# Tuning a minibinder against a Hikeshi-like protein

The target is a Hikeshi-like N-terminal domain-containing protein from Cryptophyceae.

Target sequence: MQFAPPPASQTPLVANAFGYLVPGRPPQYSDSFQQIEPAKWSIDIDNSQQIRDVVVFLTQPLTVAGMGLSCYITGPPFEKWHFIGALTNECPSGVFRVRWPPDEGAPTAARLGVSIESLDLIAQQQASLPGTELVDFGKSVAKDLWNYLTSFEIMHQQGQFLLQYFDAWMKRFEEKCKRDPFWWLNRVD

Starting binder: RVEFEDSDLSPEMLRGLQPLYRWVMSRVAQGLPPEFADMPESTRASIEEFKALFKEFGERKLAQ

All structures and outcomes here are computed predictions, unverified by measurement.

## Trial 1

Is a binder with V to P at position 28, E to D at 35 and D to A at 38 expected to keep, gain or lose binding? It is predicted to gain, and becomes the running best.

Position 28 lets go of target P181 and F182, position 35 loses its salt bridge to target K178, and position 38 has no lasting contact either way. Binder V24 newly meets target F173, but the contacts hardly explain the gain.

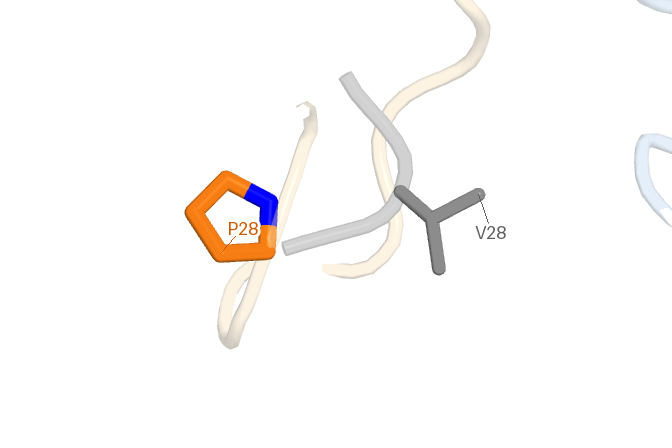
V to P at position 28, with the old side chain gray and the new orange; target residues, blue in close-ups, are too distant to appear. These views use one predicted model apiece and draw its polar contacts as dashes; the discussion ignores those that don't recur across predictions.

## Trial 2

Are Y to H at position 21 and G to L at 58 likely to hurt the interaction? Yes, they are predicted to hurt it, and are dropped.

In the binder's first helix, Y21 hydrogen-bonds to target E133 and rests against W184. Histidine does neither, perhaps because it is shorter. Binder L58 reaches target W146 and L162, while binder F54 and L62 lose target F161.

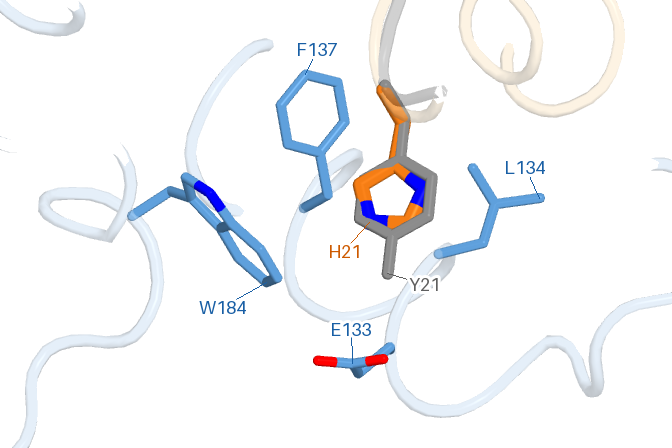
Y to H at position 21, with target E133, L134, F137 and W184.

## Trial 3

What do L to A at position 20 and F to Y at 36 do to the complex? They weaken it in the model, so the running best stays.

Binder L20 nestles among target F137, M170 and F173, whereas alanine only grazes the last two. Binder Y36 hydrogen-bonds to target E174 but leaves F173 and C177, and the binder shifts. Lost hydrophobic packing is a plausible cause.

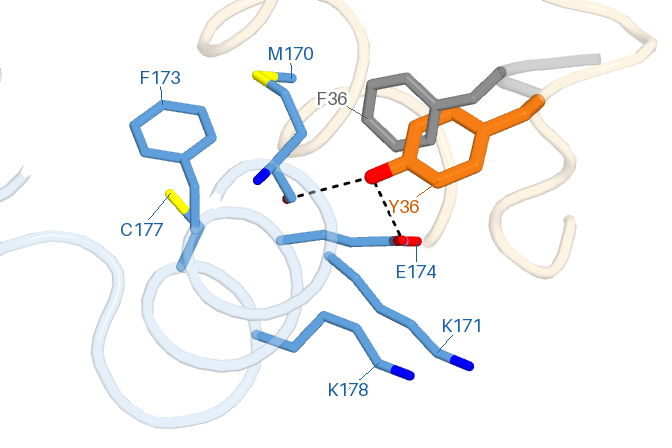
F to Y at position 36, with target M170, F173, E174 and C177.

## Trial 4

How do F to I at position 4, E to P at 5 and F to M at 54 rate for binding? They are predicted to be harmful, and none is kept.

Position 4 loses target A142 and K143, position 54 loses target A142 and L149, and binder P5 holds nothing steadily. Both rings may fill space that their replacements cannot.

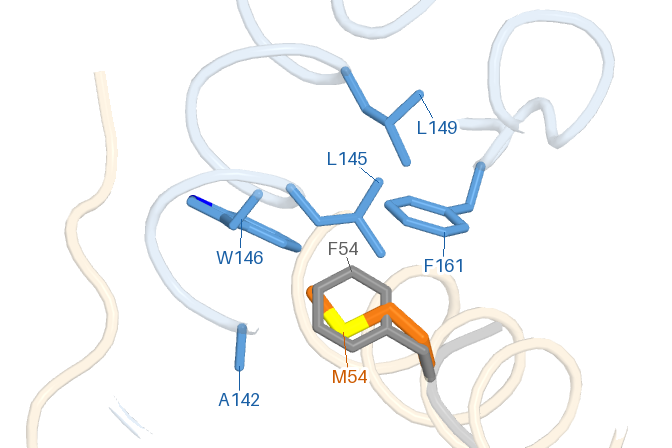
F to M at position 54, with target A142, L145, W146, L149 and F161.

## Trial 5

With Q to E at position 18 and E to A at 49, is binding better or worse? Neither: predicted binding is about the same, and the running best stands.

Either side chain at 18 lies against target L134, and neither at 49 engages the target consistently.

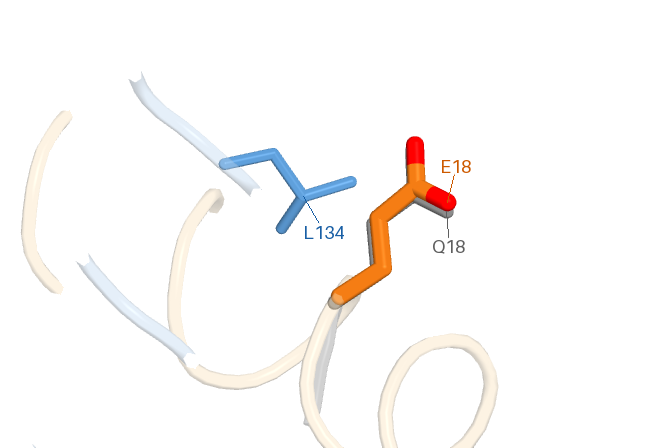
Q to E at position 18, beside target L134.

## Trial 6

Would F to L at position 4 and P to L at 33 keep, gain or lose binding? The variant is expected to lose binding, and is set aside.

Binder L4 retains target A142, K143 and W146, and position 33 still only brushes target K178, so these contacts explain little. Binder L14 slips off target L134 and V135, which may contribute.

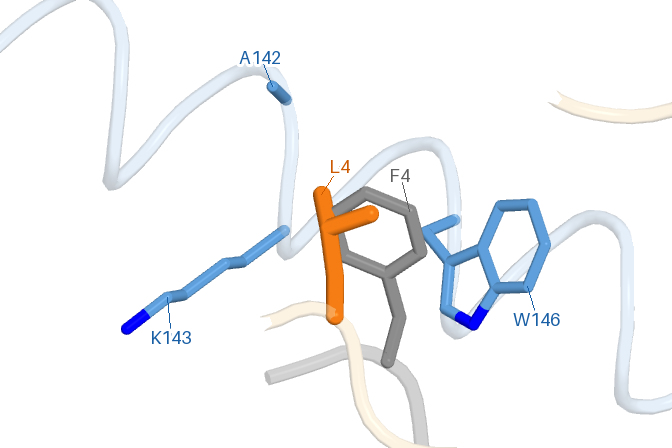
F to L at position 4, with target A142, K143 and W146.

## Trial 7

Might K to V at position 55 and K to L at 61 hurt the interaction? Yes, the predicted damage is large, and both are discarded.

These second-helix lysines lie against target L163 and W146, respectively. The variant cannot be placed reliably, so its contacts are unknown. Valine's poor fit in helices is one possible factor.

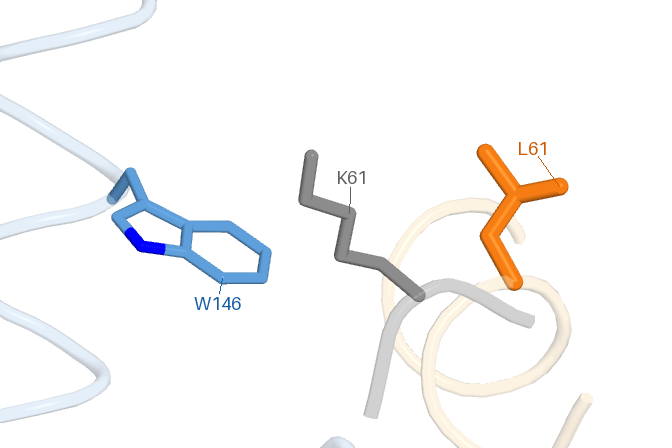
K to L at position 61, overlaid on the earlier pose beside target W146.

## Trial 8

How do D to N at position 6 and F to L at 36 affect the complex's strength? Nothing notable is predicted, and neither is adopted.

Position 6 trades salt bridges to target K139 and K143 for a hydrogen bond to K143. Position 36 exchanges target F173 and C177 for M170 while staying on E174. The new contacts may offset the losses.

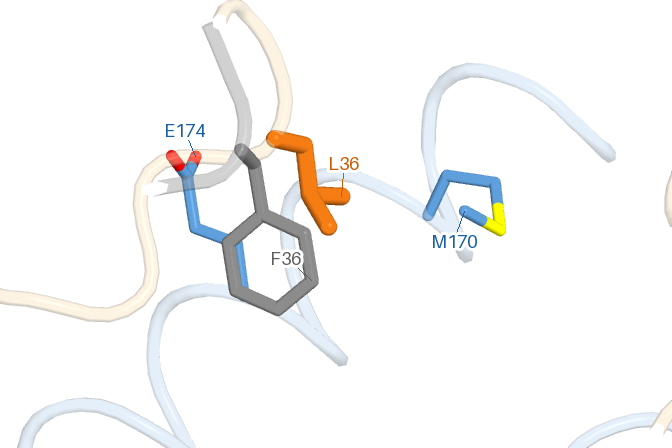
F to L at position 36, with target M170 and E174.

## Trial 9

How do F to Y at position 4 and K to Y at 51 rate? They are predicted to benefit binding, and both join the running best.

Binder Y4 adds hydrogen bonds to the backbone of target A142 and K143, although binder D6 loses its salt bridges. Position 51 keeps target F166, a plausible partner for an aromatic ring, and releases L163. Binder K55 gains a hydrogen bond to the backbone of target F161. Neither substitution can take sole credit.

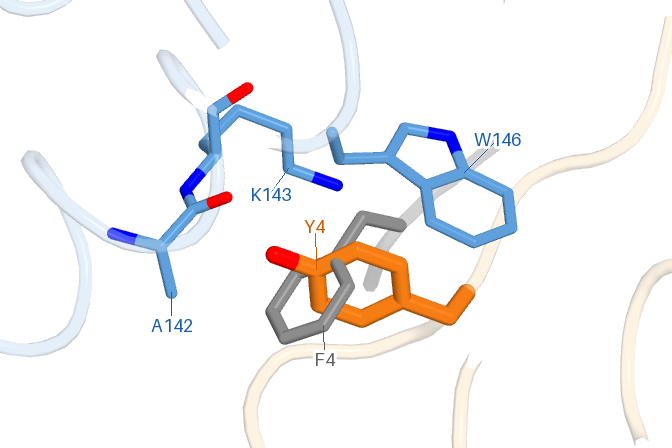
F to Y at position 4, with target A142, K143 and W146.

## Trial 10

Does a variant with Y to F at position 4, S to E at 7 and Q to E at 18 bind better or worse? It is modelled as about equal, so the running best remains.

Binder F4 gives up tyrosine's hydrogen bonds, but D6 regains its salt bridges to target K139 and K143, possibly compensating. Position 7 stays unengaged, and 18 stays on target L134.

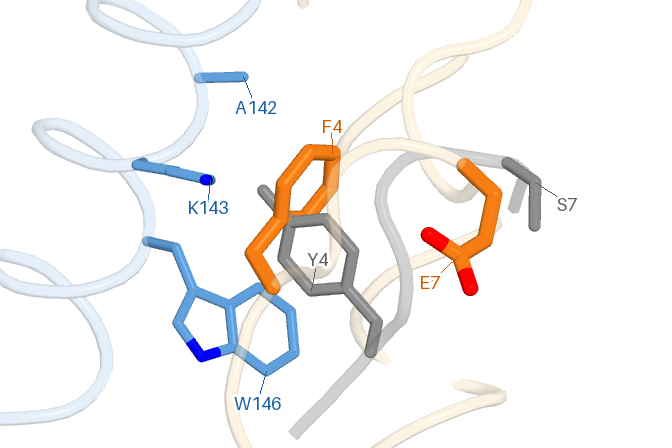
Y to F at position 4 and S to E at 7, with target A142, K143 and W146.

## Trial 11

Should Q to E at position 18 and A to S at 37 keep, gain or lose binding? They are expected to keep it, and are not carried forward.

Position 18 again holds target L134, apparently indifferent to the added charge. Loop position 37 has no stable partner before or after.

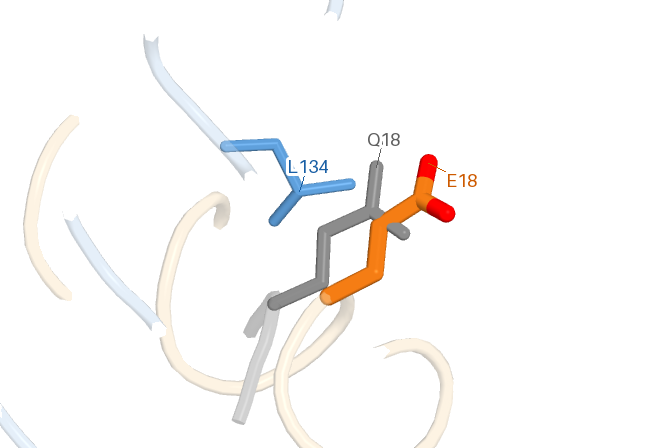
Q to E at position 18, next to target L134.

## Trial 12

Are E to K at position 3, V to A at 24 and L to F at 62 likely to hurt? No, the predicted interaction stays about the same, and the running best is unchanged.

Position 62 moves from target G159 and F161 to W146, T150, M155 and H156. Position 24 loses target C177, and 3 still skims target W146. Gains and losses may cancel.

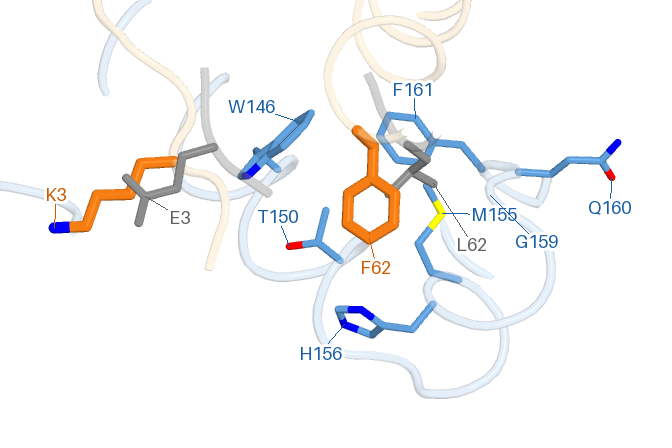
L to F at position 62 and E to K at 3, with target W146, T150, M155, H156 and F161.

## Trial 13

What do Y to F at position 4, P to V at 28 and Y to K at 51 do to the complex? These reversions are predicted to weaken it, and are dropped.

Binder V28 regains target F182 and binder K51 regains target L163, but the binder shifts and its positions 4 and 55 lose their hydrogen bonds. Since F4 is tolerated in trial 10, suspicion falls more on 28 and 51.

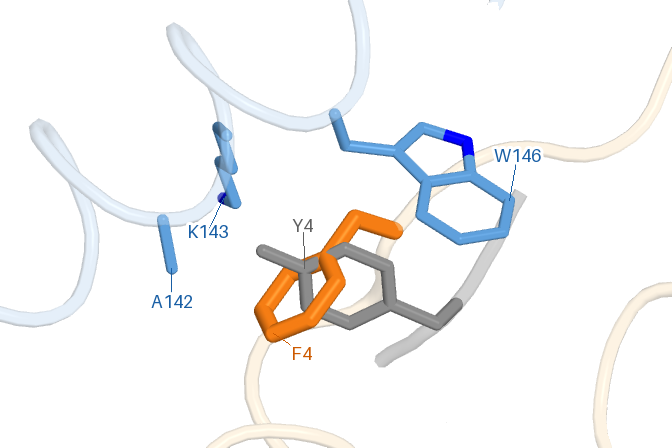
Y to F at position 4, with target A142, K143 and W146.

## Trial 14

How do L to F at position 20, K to E at 55 and E to R at 59 rate? They are predicted to be severely harmful, and none is kept.

In the running best, L20 touches target F137 and F173, while binder K55 and E59 hydrogen-bond to the backbone of target F161. No trustworthy arrangement emerges for the variant, so crowding at 20 and the charge reversals are only candidate causes.

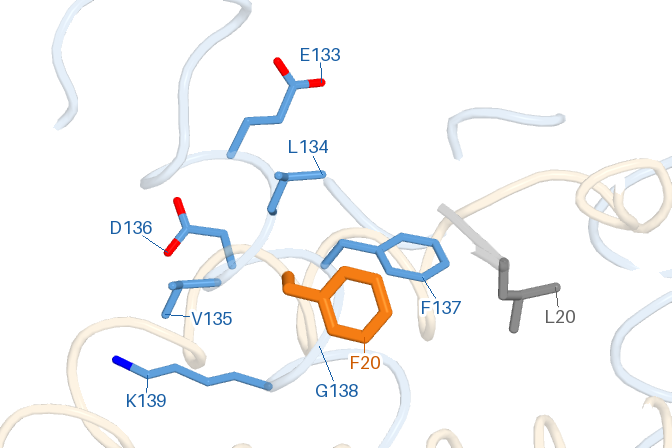
L to F at position 20, overlaid on the earlier pose with target E133 through K139.

## Trial 15

With Y to V at position 4 and I to L at 47, is binding better or worse? Worse: predicted binding drops, and the running best stands.

Binder V4 keeps only target W146, losing A142 and K143, while position 47 retains target F166 and M170. Valine's short reach seems the likelier cause, though binder K55 also loses its hydrogen bond.

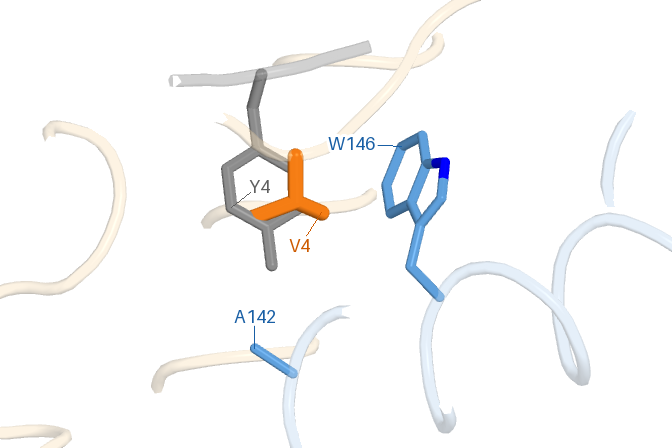
Y to V at position 4, with target A142 and W146.

## What this target wants

The overall best comes from trial 9 and carries P28, D35, A38, Y4 and Y51. It is predicted to bind far better than the start, with a confidently modelled interface.

Final binder: RVEYEDSDLSPEMLRGLQPLYRWVMSRPAQGLPPDFAAMPESTRASIEEFYALFKEFGERKLAQ

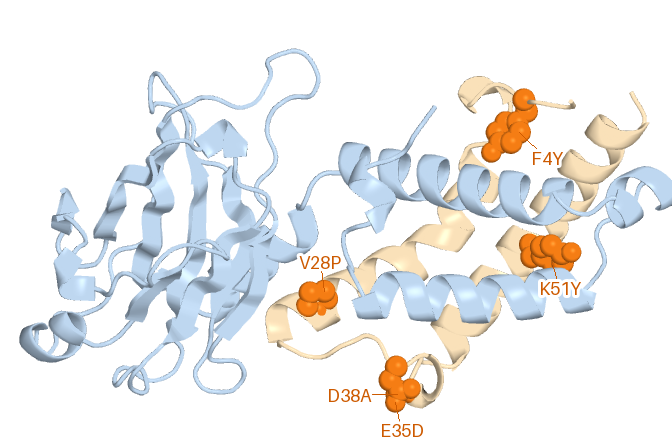
The final complex, with the target pale blue, the binder pale orange and substituted side chains as orange spheres.

Because substitutions come in groups, lessons about single positions are inferences. The predictions favor a largely hydrophobic binder face. It has an aromatic ring at 4 against target K143 and W146, leucine at 20 against target F137 and F173, and tyrosine at 21 reaching target E133 and W184. On the second helix, they favor phenylalanine at 54 against target L145 and W146, and tyrosine at 51 beside target F166. Proline at 28 belongs to the favored combination, while binder positions 7, 18, 37 and 49 appear tolerant.

The predictions disfavor variants with an aliphatic residue at 4, alanine or phenylalanine at 20, or histidine at 21. Above all, they favor preserving binder K55, E59 and K61 near target F161 and W146, since both of the largest predicted losses alter that stretch.